Shaping a minibinder against a Campylobacter Mop domain

The site on this Mop domain-containing protein from Campylobacter poses a problem of mixed chemistry. Its strands and loops present charged side chains, hydroxyl groups and exposed backbone alongside a few hydrophobic residues. A binder that covers such a surface has to make up for the water it strips from the polar groups.

The target sequence, which may be one domain of the protein: MIKAKISAIEQTGGVSVFEFSAENLSLKMLSLENLQNLKIGDEVRLGFKSSDVFVATSPLLNCSVSNEIKAQISDIQRGQITSSLHLNAGEFEFESIISTASLKRLNLAPGDQIYAYVKATSLYIA

The starting design, a helical minibinder of 92 residues: GEEGGESEEERRERRRRRFEELMAYLAEVRQQLEAEENLENFKRIALEAYEKYWDNIDDLSPEQKQEARQEFNKIEALIVAKLHELQAREQQ

Co-folded model of the target and the binder:
Amino acid sequence: MIKAKISAIEQTGGVSVFEFSAENLSLKMLSLENLQNLKIGDEVRLGFKSSDVFVATSPLLNCSVSNEIKAQISDIQRGQITSSLHLNAGEFEFESIISTASLKRLNLAPGDQIYAYVKATSLYIA
Amino acid sequence: GEEGGESEEERRERRRRRFEELMAYLAEVRQQLEAEENLENFKRIALEAYEKYWDNIDDLSPEQKQEARQEFNKIEALIVAKLHELQAREQQ
Repeated sequence: MIKAKISAIEQTGGVSVFEFSAENLSLKMLSLENLQNLKIGDEVRLGFKSSDVFVATSPLLNCSVSNEIKAQISDIQRGQITSSLHLNAGEFEFESIISTASLKRLNLAPGDQIYAYVKATSLYIA
Repeated sequence: GEEGGESEEERRERRRRRFEELMAYLAEVRQQLEAEENLENFKRIALEAYEKYWDNIDDLSPEQKQEARQEFNKIEALIVAKLHELQAREQQ
């Protein structure tokens, strides 16, 4: 969960795009729900599923994914098929679940700096 | 001050209940996979286990996530071993 403030709200035809600011992060959420009681300046808790987070060893250039989080791997729990990466971004902790084949292909290890990506449609307000 | 959200103790208790429910489910699904002999049913149950795990892991504490992952790793090992066996039977 990430504590953040709503910094912008744009609404079109029942679709809302929220922008959030946290200390070192700027995040975007697209929602099909009408969240009428939220306004700019409100504090919220943001979440996303670990299975919706992918990672890259270098920042992606010119991509359509709205949310990039620079993070460090603090721990890795390996499974035979999938693996969990434990990630730190400043004060925020979260996870990414990736295939173990990808873990090996990218040669990821605790201590590595990586870039985590989450689509705007994958964020939710808790 | 008053906030409209959960207290820290309410969050902790909800997290504990979700952890216990997930761990019970993982034990049950492992038993189901051990007993299942139909390839199509085995695949369906395995996919449901992934969905359930993915949907329920993120609200847990770091220690609870570690325990749940360890149990899920046992399910993954079972899937790898038994899926190959069931596939071989269907090719006879």

All structures and binding effects here are computed, not measured. Each mutant carries one replacement and is compared with the template, meaning the best design so far.

Binder Ile57, in a loop, only grazes target Ile97. Would I57E tighten or loosen the grip on the target?

Result: The predicted grip loosens greatly, and the template stays. The mutant has no dependable bound pose. A likely reason is the cost of putting a charge beside a hydrophobic side chain.

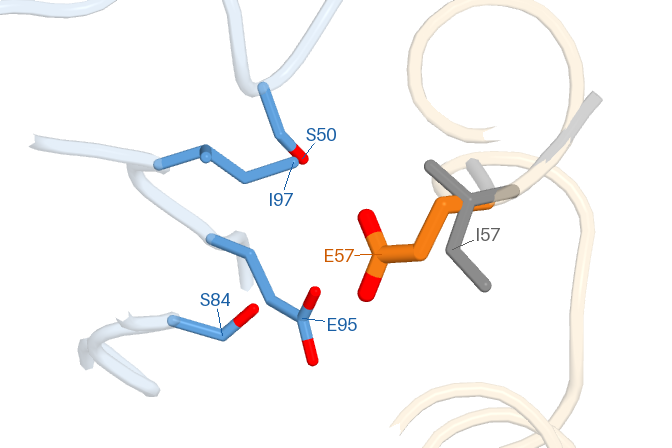
I57E overlaid on the template's pose, with the old side chain gray, the new one orange, and target Ser50, Ser84, Glu95 and Ile97 blue. These views use one predicted model apiece and draw its polar contacts as dashes; some don't hold up in repeat predictions, and the text doesn't count them.

Binder Lys65, on helix 3, lightly brushes target Gln77 and Glu95. How does K65V affect recognition of the target?

Result: Predicted recognition suffers badly, and Lys65 is kept. The binder cannot be placed reliably. Valine may forfeit an attraction to Glu95, and its branched shape tends to suit helices poorly.

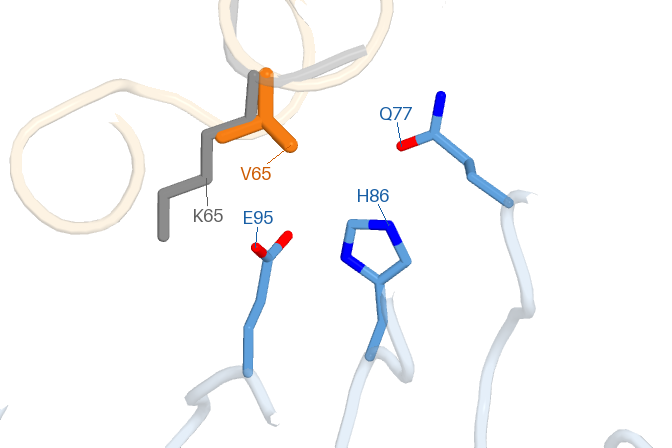
K65V overlaid on the template's pose, near target Gln77, His86 and Glu95.

Binder Arg69, on helix 3, rests against target Gln77 and Ser83 and hydrogen-bonds to Ser84 and to the side chain and backbone of Thr82. Does R69K weaken or strengthen binding?

Result: Predicted binding weakens sharply, so the template stands. No clear pose emerges. Lysine keeps the charge, which suggests that arginine's broad, flat end matters more than charge alone.

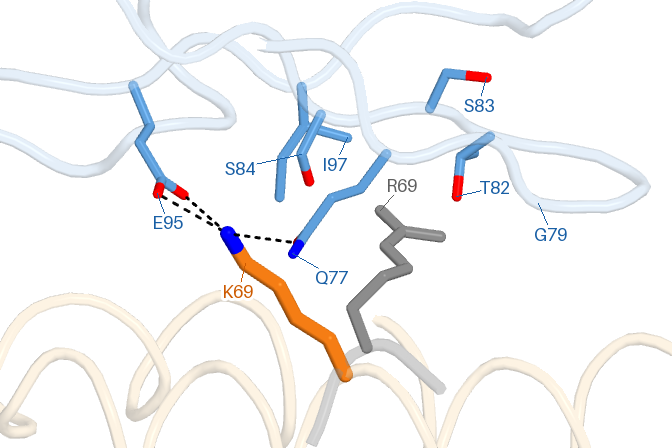
R69K among target Gln77, Thr82, Ser83 and Ser84.

Binder Tyr53, on helix 2, makes glancing contact with target Ser84 and Ile97. Would Y53Q tighten or loosen the grip?

Result: The modelled grip loosens, and Tyr53 stays. The mutant's placement is uncertain. The ring may fill space or support neighbouring side chains, though its light contacts do not settle the matter.

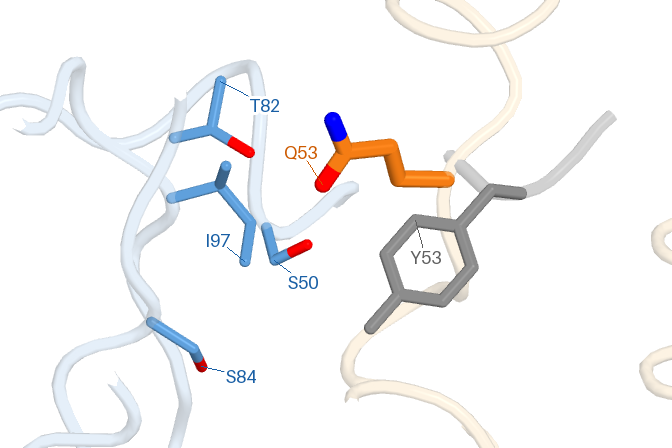
Y53Q beside target Ser50, Thr82, Ser84 and Ile97.

Binder Arg11, on helix 1, lies near target Arg45, another positive residue. What does R11Q do to recognition?

Result: Recognition is predicted to suffer greatly, and the replacement is dropped. No reliable complex emerges. The contacts do not explain this, since removing a repulsion would ordinarily help.

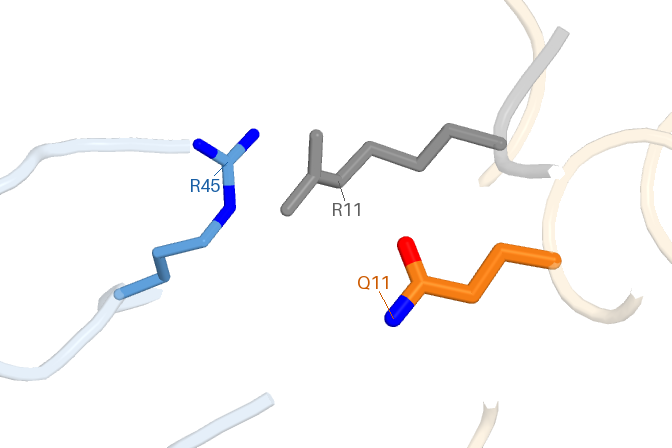
R11Q near target Arg45.

Binder Glu76, on helix 3, hydrogen-bonds to the backbone of target Gln80, Ile81 and Thr82 and to the Thr82 hydroxyl, while lying against Ile81 and Thr82. Does E76D weaken or strengthen binding?

Result: Computed binding is far weaker, and Glu76 remains. The pose becomes uncertain. Aspartate has the same charge but is one carbon shorter, so it probably cannot reach the same backbone groups.

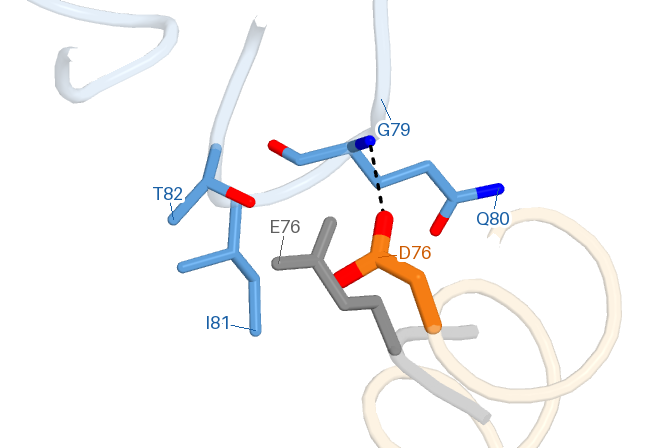
E76D at target Gly79, Gln80, Ile81 and Thr82.

Binder Asp58, in a loop, sits against target Lys49 and Ser50 and hydrogen-bonds to the backbone and hydroxyl of Ser50. Would D58E tighten or loosen the grip?

Result: The grip is expected to loosen, so Asp58 is retained. The mutant finds no convincing placement. The extra carbon may push the carboxylate past the spot where Ser50 can hold it.

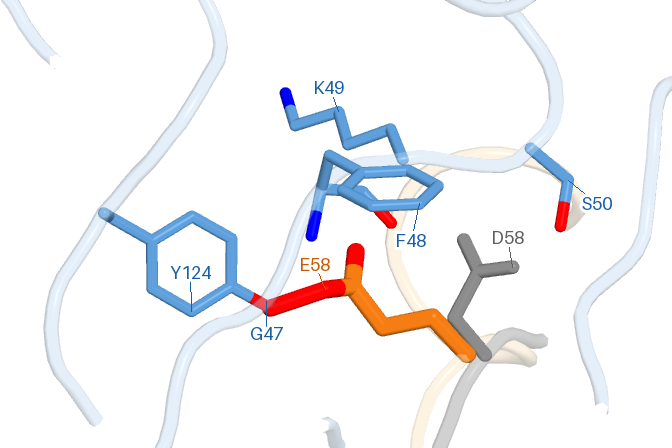
D58E near target Phe48, Lys49 and Ser50.

Binder Gln66, on helix 3, leans on target Gln77 and hydrogen-bonds to it through the binder's backbone. What is the effect of Q66L on recognition?

Result: Predicted recognition looks essentially the same, and the template is unchanged. Leucine still leans on Gln77 but without the hydrogen bond, and binder Arg11 is no longer close to target Arg45. These changes may be minor, or may offset each other.

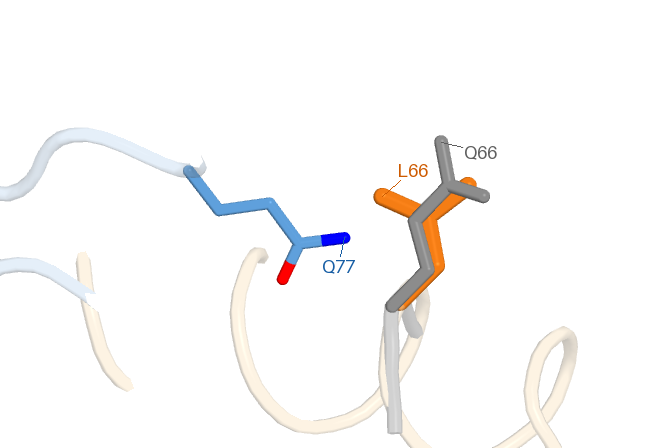
Q66L beside target Gln77.

Binder Glu76 holds its carboxylate against the target backbone from Gln80 to Thr82. Does E76R weaken or strengthen binding?

Result: Modelled binding weakens severely, and the template stays. No trustworthy pose is found. Arginine donates hydrogen bonds, whereas this stretch of backbone appears to need an acceptor.

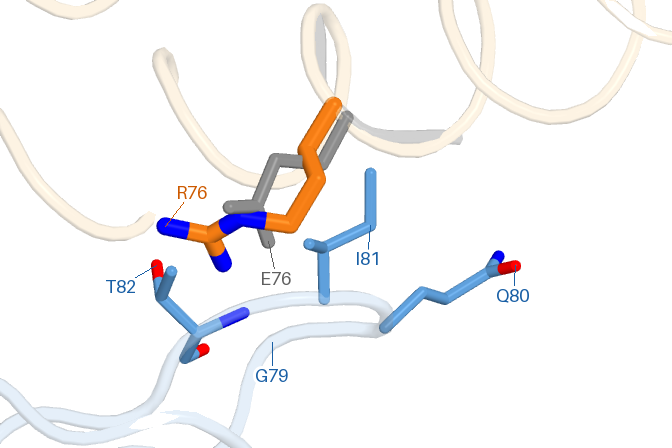
E76R overlaid on the template's pose, at target Gly79, Gln80, Ile81 and Thr82.

Binder Pro62, on helix 3, has no consistent contact with the target. Would P62Y tighten or loosen the grip?

Result: The predicted grip tightens, and this mutant becomes the template. Tyr62 hydrogen-bonds to target Asp75 and rests against His86. The gain probably comes from reaching unused surface with a side chain that offers both a ring and a hydroxyl.

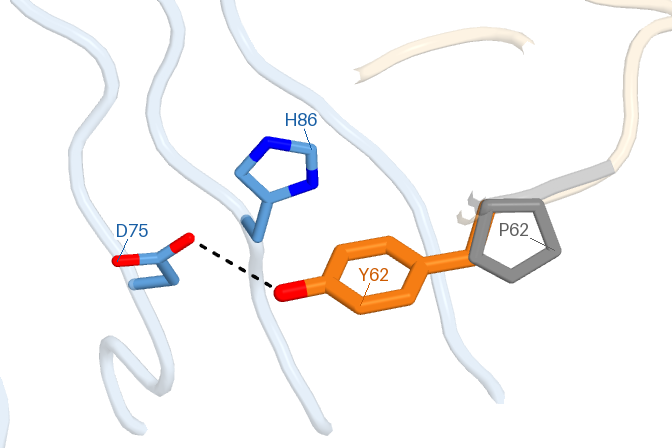
P62Y with target Asp75 and His86.

Binder Gln70, on helix 3, just skims target Gln77. How does Q70H affect recognition?

Result: Computed recognition is about the same, and the replacement is not carried forward. Histidine also skims Gln77, suggesting that neither side chain adds much to the interface.

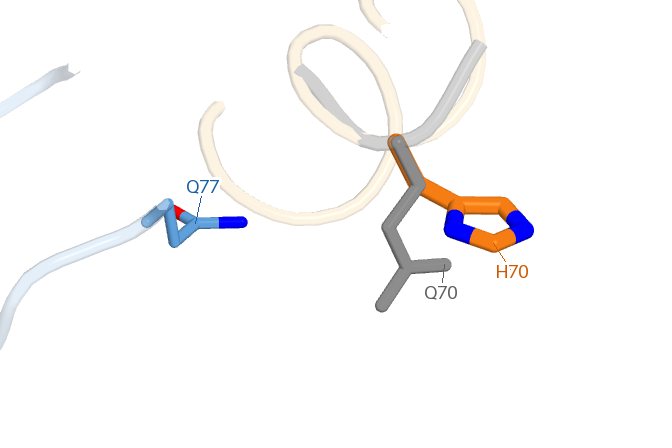
Q70H near target Gln77.

Binder Asn73, on helix 3, hydrogen-bonds to the backbone of target Arg78. Does N73D weaken or strengthen binding?

Result: Binding is predicted to weaken greatly, so Asn73 stays. Aspartate only grazes target Arg78 and Gly79. Binder Arg69 also loses its packing against target Ser83, as does binder Ile79 against target Ile81. Unlike asparagine, aspartate cannot donate a hydrogen bond to a backbone carbonyl, which may unsettle the helix's seating.

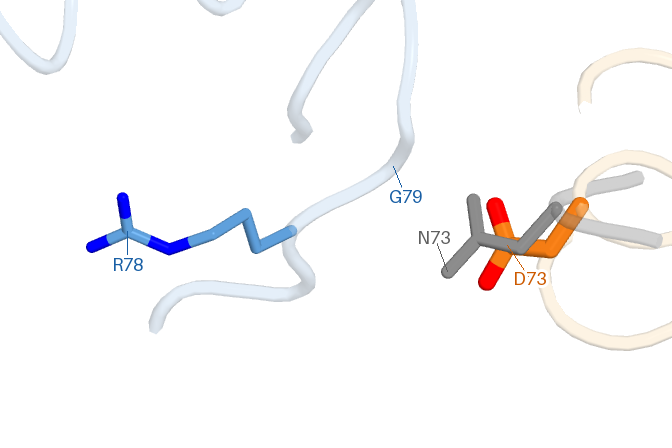
N73D beside target Arg78 and Gly79.

Binder Gln66 meets target Gln77 through packing and a backbone hydrogen bond. Would Q66K tighten or loosen the grip?

Result: The modelled grip tightens, and Q66K joins P62Y in the template. Lysine keeps the same contacts, so these do not explain the gain. A longer-range attraction to target Asp75 is one possibility.

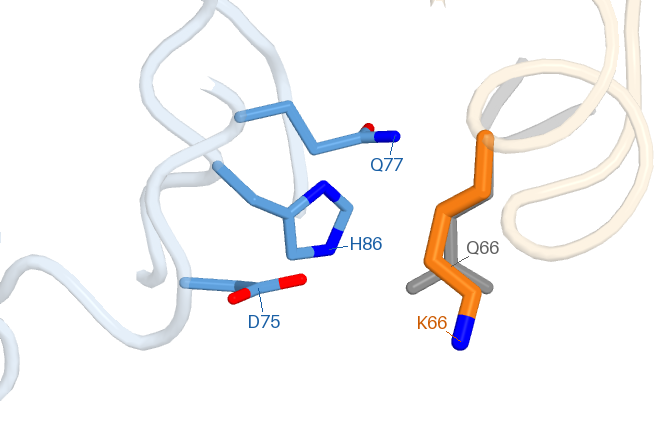
Q66K with target Asp75, Gln77 and His86.

Binder Glu76 lies against target Ile81 and Thr82 and hydrogen-bonds to the backbone there. What does E76V do to recognition?

Result: Predicted recognition suffers greatly, and Glu76 is kept. The mutant has no well-defined pose. Valine might suit the hydrophobic Ile81, but its side chain makes no hydrogen bonds, and their loss probably dominates.

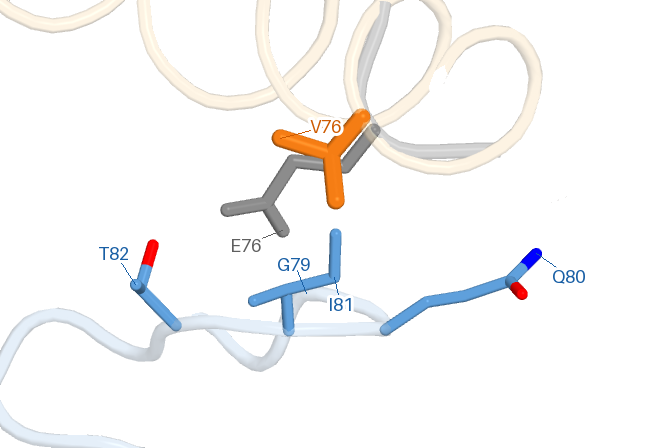
E76V overlaid on the template's pose, at target Gly79, Gln80, Ile81 and Thr82.

Binder Glu2, in a loop at the start of the chain, makes no lasting contact with the target. Does E2R weaken or strengthen binding?

Result: Neither; predicted binding is about steady, and the template keeps Glu2. Arginine makes no lasting contact either, so the charge reversal is probably too remote to matter.

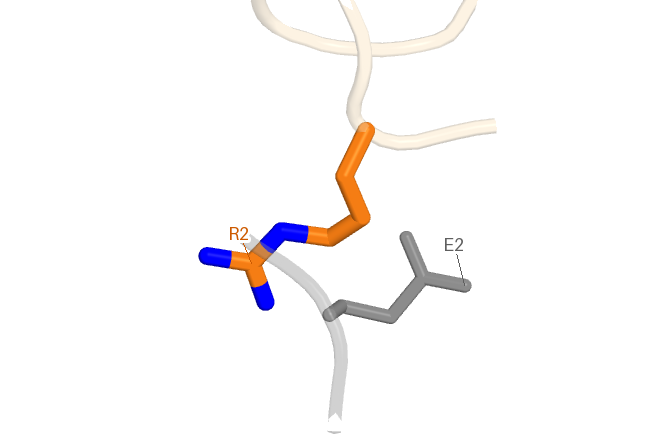
E2R, with the template overlaid on the mutant's pose and no target residue near enough to draw.

In the template that now carries Tyr62 and Lys66, binder Glu76 still hydrogen-bonds to target Gln80, Ile81 and Thr82. Would E76R tighten or loosen the grip in this setting?

Result: The computed grip loosens sharply again, and the template stands. The binder cannot be placed with any certainty. The gains elsewhere on helix 3 apparently cannot make up for losing the acceptor here.

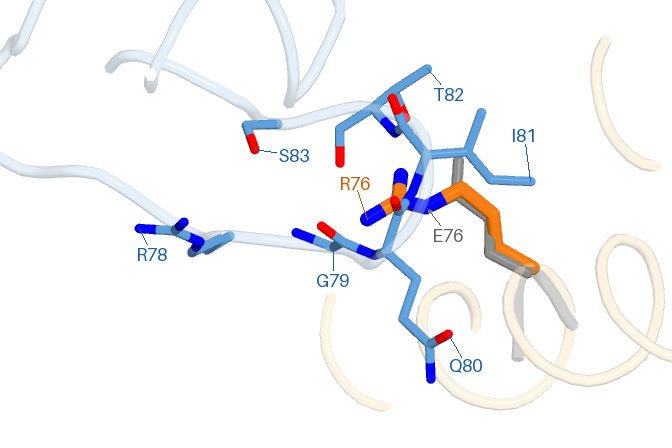
E76R overlaid on the template's pose, along the target stretch from Arg78 to Ser83.

Binder Arg69 lies against target Gln77 and Ser83 and hydrogen-bonds to Thr82 and Ser84. How does R69F affect recognition?

Result: Predicted recognition improves, and R69F enters the template. Phe69 gives up arginine's hydrogen bonds but spreads across target Gln77, Arg78, Gly79, Ser83 and Ser84. Since lysine fares badly here, the patch seems to reward a broad, flat group rather than a positive charge.

Neighbouring contacts shift too and may contribute. Binder Lys65 gains a salt bridge to target Glu95, although binder Asp58 also comes near that negative charge. Binder Asn73 settles against target Gly79 and loses its hydrogen bond to the Arg78 backbone, while binder Lys66 loses its backbone hydrogen bond to target Gln77.

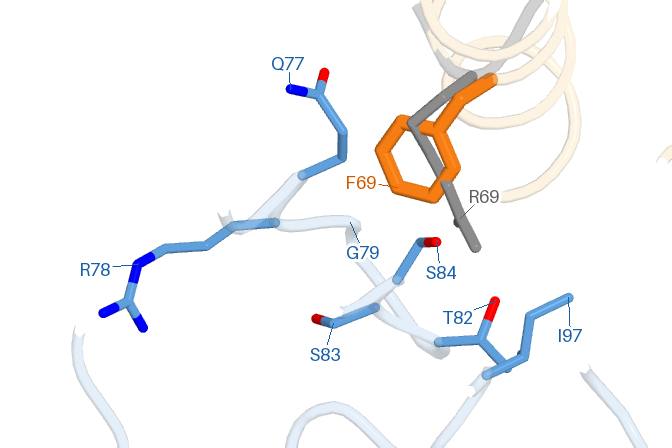
R69F among target Gln77, Arg78, Gly79, Ser83 and Ser84.

Binder Glu76 now rests against target Gln80 as well as Ile81 and Thr82, with its hydrogen bonds intact. Does E76L weaken or strengthen binding?

Result: Modelled binding is far weaker, and the template is unchanged. No dependable pose emerges. Leucine is close to glutamate in size, which suggests that filling the space is no substitute for the carboxylate.

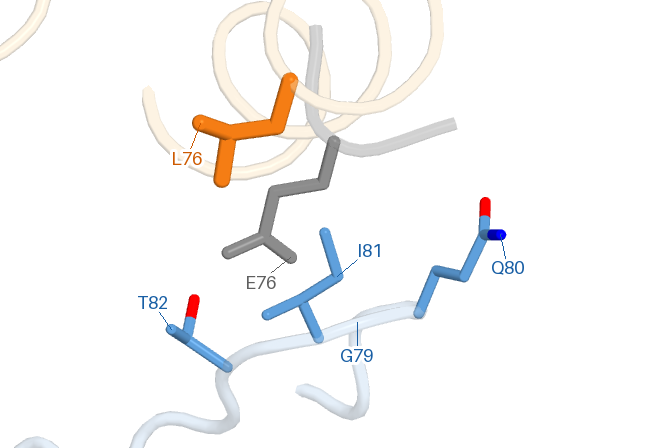
E76L at target Gly79, Gln80, Ile81 and Thr82.

The best design overall is P62Y/Q66K/R69F. It is predicted to bind far better than the starting design, and its interface is modelled with confidence.

Its sequence: GEEGGESEEERRERRRRRFEELMAYLAEVRQQLEAEENLENFKRIALEAYEKYWDNIDDLSYEQKKEAFQEFNKIEALIVAKLHELQAREQQ

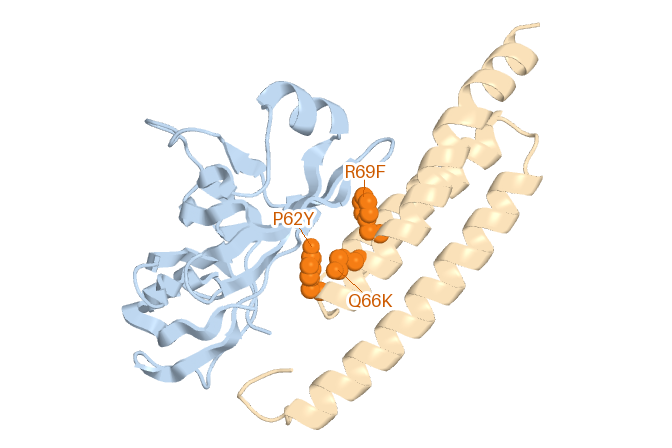
The final complex, with the target pale blue, the binder pale orange and the side chains of P62Y/Q66K/R69F as orange spheres.

The predictions favor a binder whose helix 3 lies along the target from Asp75 to His86. On that helix, position 76 needs glutamate, apparently for its reach and its ability to accept backbone hydrogen bonds, and position 73 does far better with asparagine than with aspartate. Rings are favored at two positions: phenylalanine at 69, lying over a largely polar patch, and tyrosine at 62, reaching target Asp75 and His86. Lysine suits position 65, beside target Glu95, and position 66, against target Gln77.

Elsewhere, the predictions favor keeping the short binder Asp58 against target Ser50, along with binder Tyr53, Ile57 and, for unexplained reasons, Arg11. Binder Trp54 meets target Ser51, binder Asp55 pairs with target Lys49, and binder Ile79 and Val80 cover target Ile81, though no mutant tests these. The changes to avoid are a shorter, nonpolar or positive side chain at 76, lysine at 69, valine at 65, and an acid at 57 or 73. A residue that only brushes this target should not be assumed free to change.